Edits to a minibinder against an Actinomycetes carrier domain-containing protein

Target, a carrier domain-containing protein from Actinomycetes (possibly one domain of it): MHEITVTEVGEFLRGLAERLDLDLDGVEITAASLLEEDLEMDSLNLMDFLVMLERKYQVKITDENLREVDTVADVVTLLNELTRASTVAN

Starting binder, 66 residues: PRSRRSRRGYSRTLRVIIAYLIYRTFVEENDPSRRERREYVRYLLQQLDDEDEKRAFLRRVRKFED

This is the structural model for those sequences.
């Protein structure tokens, strides 16, 4: 029963910033941080980040999951839902 | 643009990501031929308005195909 946290995902994103061509130097990553507005992610690096999250947590993110992904918290909530579903199904 | 609204249906970023995920699900569930994949890519590209977003989508498809 490991809950994925905002801190965990934020640290993961910060560790990937160079690979994602994303400048997070001096940027605070919190649950309320808007991926596009506050973290200044675009379609390229945000999509790469989501794919990397899928690999890390062994989940599959689908278009129906992404209804209202605006903040870091939204991503964390989604990951927790997906890891629970993955544990049950396979 | 209405980017100031906190509740928007779809941002441009979201449209690209949705398009990629739709493509990926299609491939994973149907195991389509290369021709079928190319045709579906073309279809999804038409759903994107911005050339930068089209390039982002195509780059993602390329990485997925690798």
């Amino acid at each position: 029963m490991h809950e994925i946290t905002v801190t965990e995902v934020g640290e993961f994103l910060r560790g990937l910033a160079e690979r994602l061509d994303l400048d997070l130097d001096g940027v605070e990553i919190t649950a309320a941080s808007l991926l596009e507005e506050d973290l200044e992610m675009d379609s390229l690096n945000l999509m790469d980040f989501l794919v990397m999250l899928e690999r890390k947590y062994q989940v599959k993110i689908t278009d129906e999951n992404l209804r209202e992904v605006d903040t870091v918290a939204d991503v964390v909530t989604l990951l927790n839902e997906l890891t629970r579903a993955s544990t049950v199904a396979n | 643009p209405r980017s100031r609204r906190s509740r928007r249906g779809y941002s441009r970023t979201l449209r690209v990501i949705i398009a990629y995920l739709i493509y990926r699900t299609f491939v994973e569930e149907n195991d389509p031929s290369r021709r079928e994949r190319r045709e579906y890519v073309r279809y999804l590209l038409q759903q994107l308005d911005d050339e930068d977003e089209k390039r982002a989508f195509l780059r993602r498809v390329r990485k997925f195909e690798d």

The site was a mostly helical surface on which the target's hydrophobic L44, L46, M47 and L66 lay among charged residues, most of them acidic. In the starting design, the binder's first helix ran across it, with I17 against the target's L46, M47 and L66, and L21 against T62, D63 and L66. Toward one end of this helix, binder S11 hydrogen-bonded to target E36. Toward the other, binder R24 and E28 formed salt bridges with target E54 and K60, respectively. The binder's third helix met the target's L44, M47 and D48.

All structures and outcomes here come from computation, and no affinity was measured. Each variant was built on and compared with the reference, meaning the best design up to that point.

Variant 1. The edit R5→P left computed binding unchanged. Position 5 lay in the loop preceding the binder's first helix, where neither arginine nor proline made a lasting contact with the target. Proline removes a positive charge and restricts the backbone, but neither effect appeared to matter here. The starting design remained the reference.

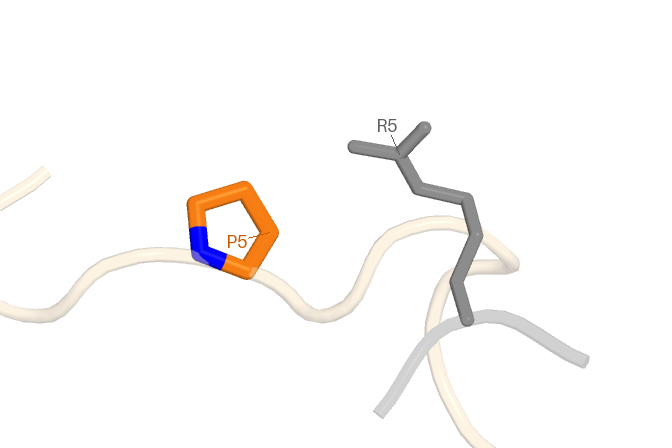
The R5→P edit, with the old binder overlaid on the new pose, the old side chain gray and the new one orange; target residues, blue in these close-ups, are too distant to appear. Here and below, any dashes link polar atoms that lie close in one sampled model; the description keeps to bonds found in a majority of the models.

Variant 2. With R2→P, computed binding stayed about level. This residue sat almost at the binder's N-terminus and did not engage the target before or after the edit, which probably explains why the same chemical change was again tolerated. The edit was not kept.

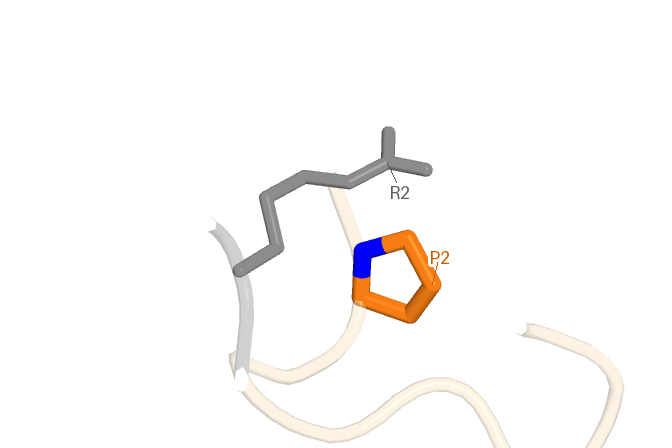
The R2→P edit, with the old binder overlaid on the new pose and no target residue near enough to draw.

Variant 3. R59→E made no appreciable difference to computed binding. In the binder's third helix, R59 had rested against the target's L44, whereas the shorter, negatively charged glutamate had no stable partner. Since both the loss of that contact and the charge reversal were tolerated, the arginine was probably contributing little. The reference stayed as it was.

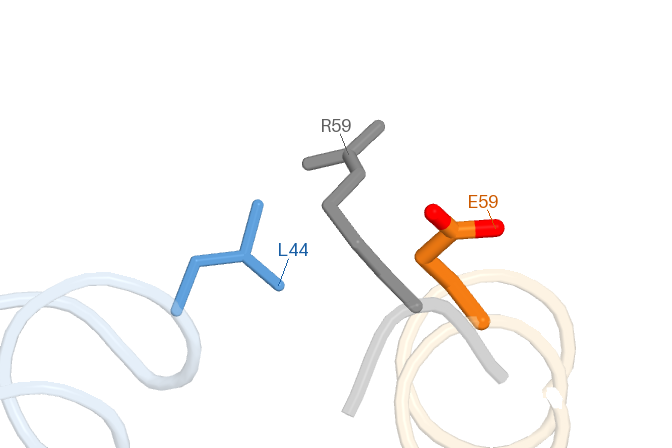
The R59→E edit beside target L44.

Variant 4. Computed binding held steady after A56→Q. The alanine, also in the third helix, had only grazed the target's S43 and L44, and the longer glutamine formed a hydrogen bond to S43. A hydrogen bond at the edge of an interface often just replaces one to water, which may be why this one brought no gain. The edit was set aside.

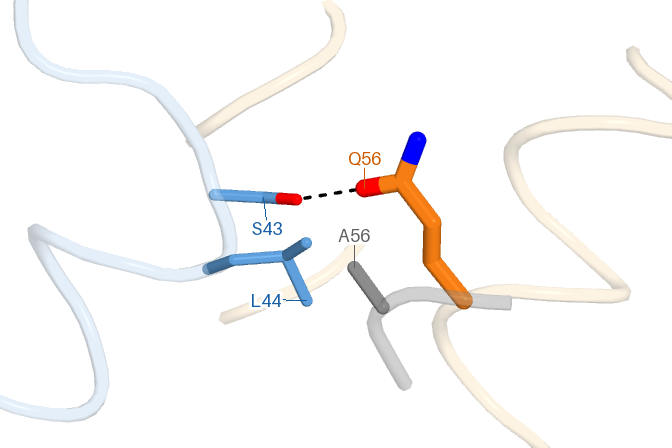
The A56→Q edit with target S43 and L44.

Variant 5. R8→F and R24→K were made together, and computed binding went down. R8, in the binder's opening loop, had had no regular contact with the target. R24, in the first helix, had both paired with target E54 and hydrogen-bonded to the backbone of target I61. The variant could not be placed on the target with confidence, so its contacts were unknown. Lysine keeps the charge but lacks the reach and the broad hydrogen-bonding head of arginine, and might not serve both partners. That made R24→K the likelier cause, although the edits were not separated. Neither was kept.

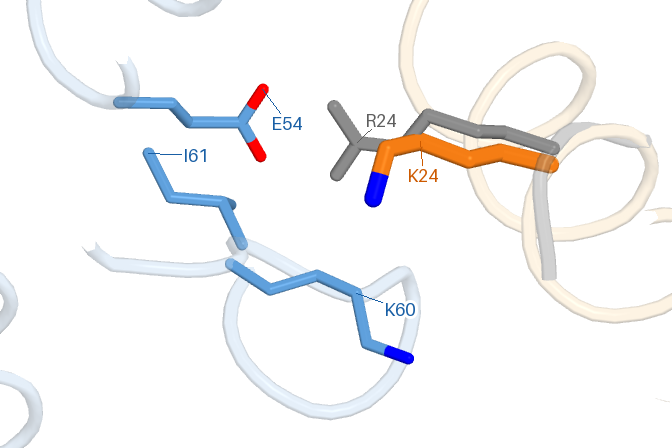
The R24→K edit, with the variant overlaid on the earlier design's pose, near target E54, K60 and I61.

Variant 6. The pair S11→T and E53→N had no clear effect on computed binding. Just ahead of the binder's first helix, threonine preserved the serine's hydrogen bond to target E36 and also packed against that residue, as might be expected of a side chain with the same hydroxyl and an extra methyl. In the third helix, E53 had been out of contact, and the asparagine merely brushed target S43. These small additions did not displace the reference.

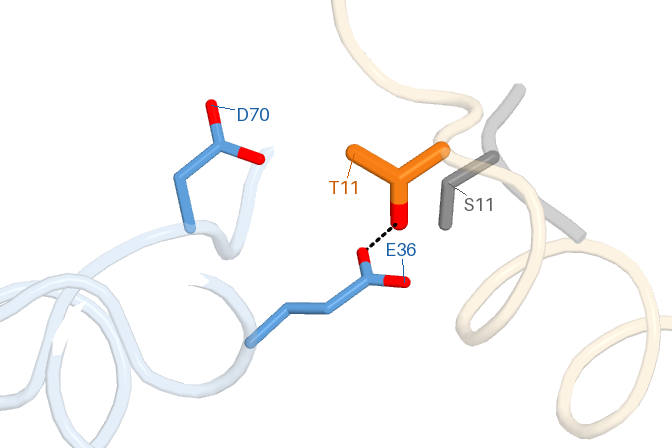
The S11→T edit with target E36 and D70.

Variant 7. Combining V16→Q with F57→L lowered computed binding. V16, in the binder's first helix, had packed against target S43, while F57, in the third, had made no sustained contact with the target. No reliable pose emerged for the variant. A longer, polar glutamine may have fitted poorly where the compact valine sat, or the loss of the phenylalanine ring may have disturbed the binder's own packing. The result could not distinguish these possibilities, and both edits were dropped.

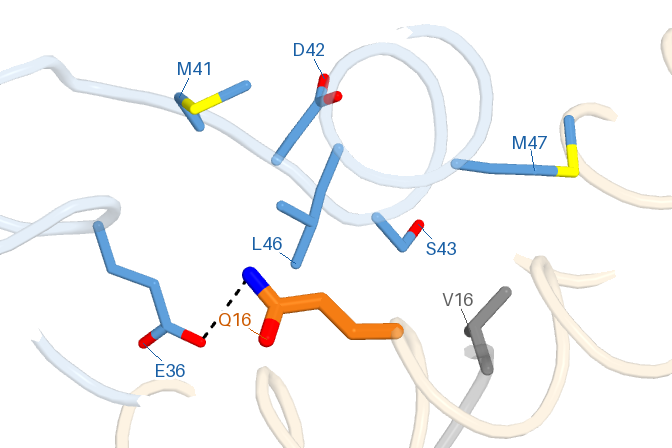
The V16→Q edit among target E36, M41, D42, S43, L46 and M47.

Variant 8. A56→W produced essentially no change in computed binding. Despite its bulk, the tryptophan only skimmed target S43, much as the alanine had skimmed S43 and L44. Small, polar and large aromatic side chains had now all fared alike at binder position 56, suggesting an open position with no pocket to fill. Alanine was retained.

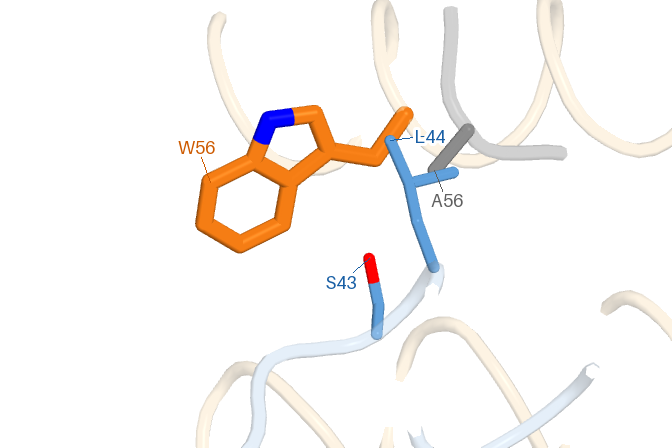
The A56→W edit next to target S43 and L44.

Variant 9. Computed binding went up with L14→K. Near the start of the binder's first helix, the leucine had packed against target L66. The lysine gave up that contact and reached the adjoining target loop, where it formed a salt bridge with D70 and a hydrogen bond to the backbone of V69. A long side chain ending in a positive charge suits a place where a carboxylate and a backbone carbonyl lie together, and these interactions apparently outweighed the lost packing. This variant became the reference.

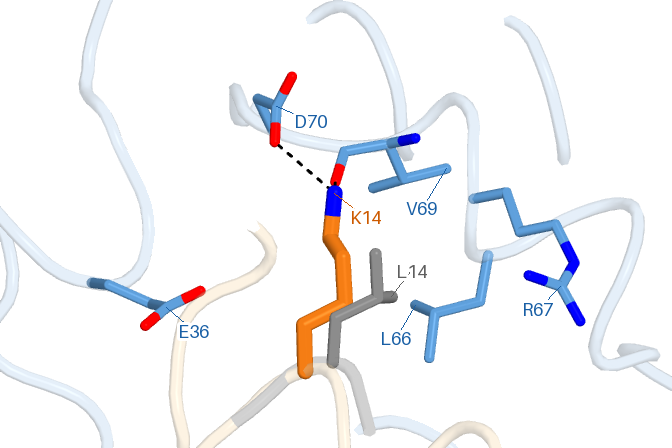
The L14→K edit with target E36, L66, R67, V69 and D70.

Variant 10. R60→L raised computed binding by a large margin. From the binder's third helix, the arginine had lain against target M47 and formed a salt bridge with D48. The leucine lost the salt bridge but packed against both L44 and M47. Elsewhere, binder F64 came into contact with target M47, D48 and V51, while binder I17 lost touch with M47. The target's exposed leucine and methionine were probably better covered by a nonpolar side chain than by a charged one, and the repacking around them may also have helped. The new reference carried K14 and L60.

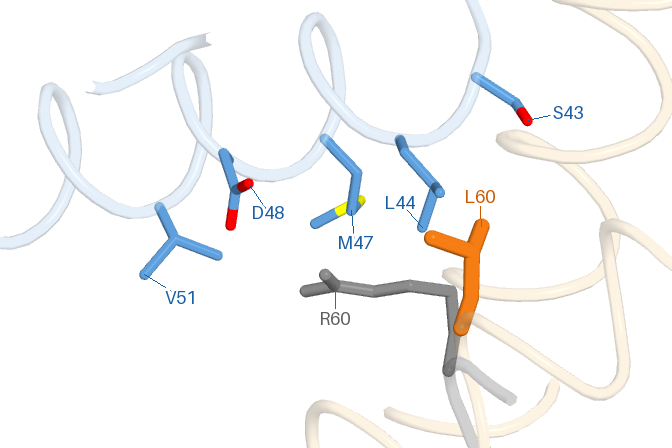
The R60→L edit with target S43, L44, M47, D48 and V51.

Variant 11. When Y20→F was paired with R24→Y, computed binding fell sharply. Both positions were in the binder's first helix, where Y20 had packed on target M47 and R24 had held target E54 and the I61 backbone, despite lying near the like charge of target K60. The binder adopted a different pose, in which neither new residue kept contact with the target. Tyrosine cannot replace a salt bridge, so the loss of R24 was a plausible cause, but a role for the hydroxyl removed at position 20 could not be excluded. The reference was unchanged.

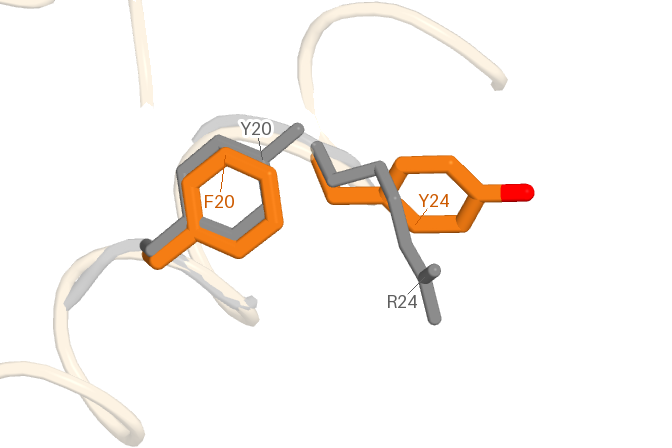
The R24→Y and Y20→F edits, with the old binder overlaid on the new pose and no target residue close enough to show.

Variant 12. After Q47→L, computed binding was much the same. This position belonged to the binder's second helix, and neither side chain engaged the target. Added hydrophobicity seemed to offer nothing without a target surface to cover, and the edit was not carried forward.

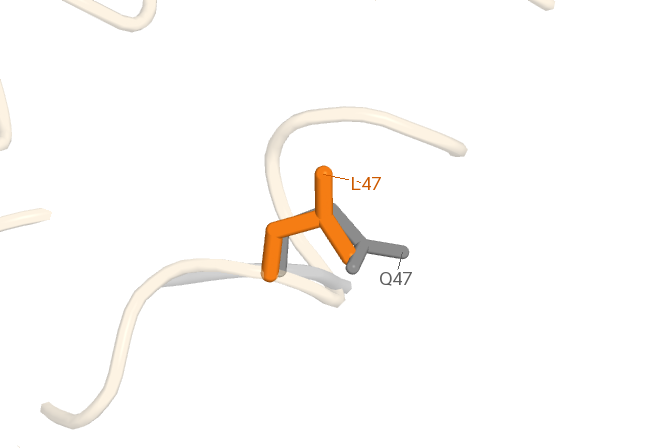
The Q47→L edit, with no target residue within drawing range.

Variant 13. Y20→M together with R59→I increased computed binding. In the binder's first helix, methionine took over the tyrosine's packing against target M47. In the third, isoleucine packed against target L44, with which the arginine had by then only a marginal contact. Binder I17 regained M47, while binder F64 lost its contacts with M47, D48 and V51, so those were evidently not essential. Both edits put nonpolar side chains on the L44 and M47 patch, a likely reason for the gain, although neither could be credited alone. Both joined K14 and L60 in the reference.

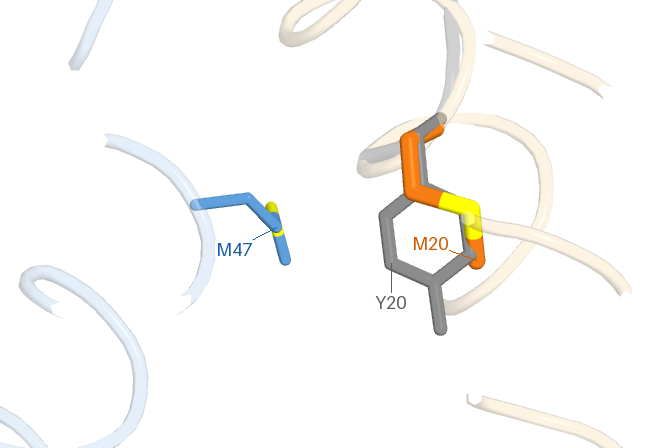
The Y20→M edit against target M47.

Variant 14. R5→P, now made on the updated reference, again left computed binding where it was. Neither residue at this position in the binder's opening loop held a contact with the target, so the changes at the interface had apparently given it no new role. The arginine stayed.

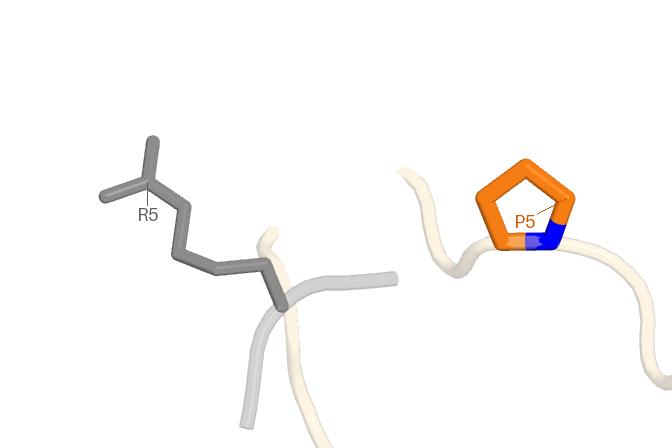
The R5→P edit, with the earlier binder overlaid on the new pose and the target too far away to be drawn.

Variant 15. A steep drop in computed binding followed I22→V and R24→A. In the binder's first helix, I22 had packed against target D63, and R24 had lain against target K60 while bonding to E54 and the I61 backbone. The variant's pose was too uncertain to assign contacts. Valine trims only one carbon from isoleucine, whereas alanine removes the entire charged arm of arginine, so the latter edit was the stronger suspect. Lysine, tyrosine and alanine at position 24 had each accompanied a decline, though always alongside a second edit. Neither change was adopted.

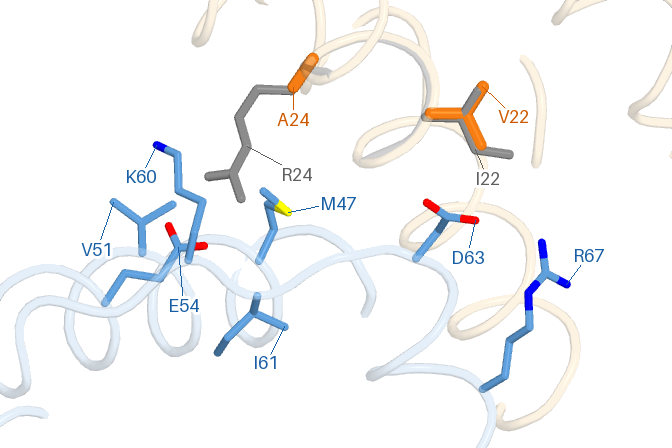
The R24→A and I22→V edits, with the variant overlaid on the earlier design's pose, near target M47, V51, E54, K60, I61, D63 and R67.

Variant 16. With K14→E and I22→Y, computed binding went down substantially. In the reference, binder K14 had paired with target D70 and hydrogen-bonded to the backbones of R67 and V69. The glutamate lost these interactions and put a negative charge near target E36 and D70. Further along the first helix, tyrosine still packed against target D63, as isoleucine had. The pose shifted, separating binder I17 from target M47, I18 from R67, and L21 from L66. Charge repulsion would fit both this result and the earlier gain with lysine, but the bulkier tyrosine may also have moved the helix. Both edits were discarded.

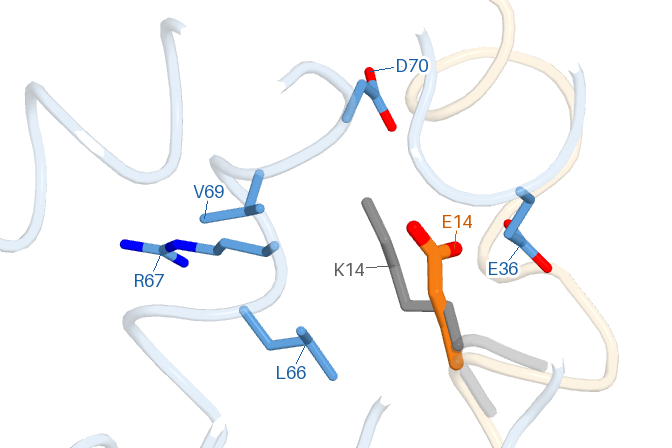
The K14→E edit with target E36, L66, R67, V69 and D70.

The best design overall was variant 13, which carried L14→K, Y20→M, R59→I and R60→L. Its computed binding was far above that of the starting design, and its interface was predicted with confidence.

Final binder: PRSRRSRRGYSRTKRVIIAMLIYRTFVEENDPSRRERREYVRYLLQQLDDEDEKRAFLILVRKFED

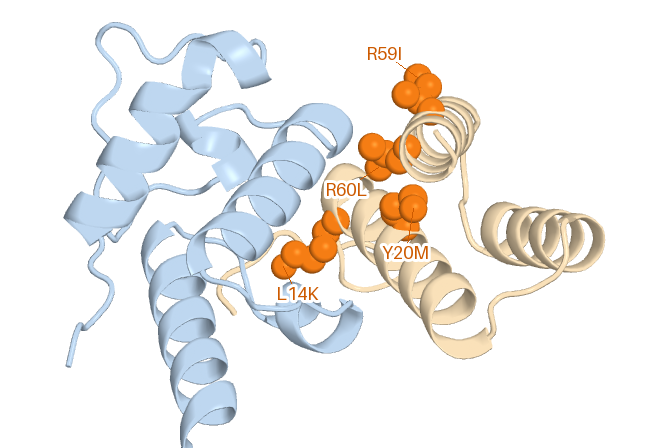
The whole final complex, with the target pale blue, the binder pale orange and the side chains that differ from the start shown as orange spheres.

For this target, the predictions favor a nonpolar center flanked by matched charges. The binder's I17, M20 and L21 in the first helix, with I59 and L60 in the third, cover the target's L44, L46, M47 and L66. Leucine at position 60 has the strongest support, even at the cost of a salt bridge, whereas M20 and I59 are supported only as a pair. On one flank, the predictions favor lysine at binder position 14, facing target D70 and the nearby backbone. On the other, they favor keeping arginine at position 24 for target E54 and the I61 backbone. The binder's salt bridges from E28 to target K60 and from K63 to target D48 were present in both the starting and final designs but were never tested, and serine or threonine at position 11 can supply the hydrogen bond to target E36.

The changes to avoid, each seen only in a double edit, are an acidic residue at binder position 14, replacement of R24 and, less certainly, glutamine at 16, leucine at 57 or a change of size at 22. The edits tried at binder positions 2, 5, 47 and 56, which lie off the interface or at its edge, offer no predicted gain.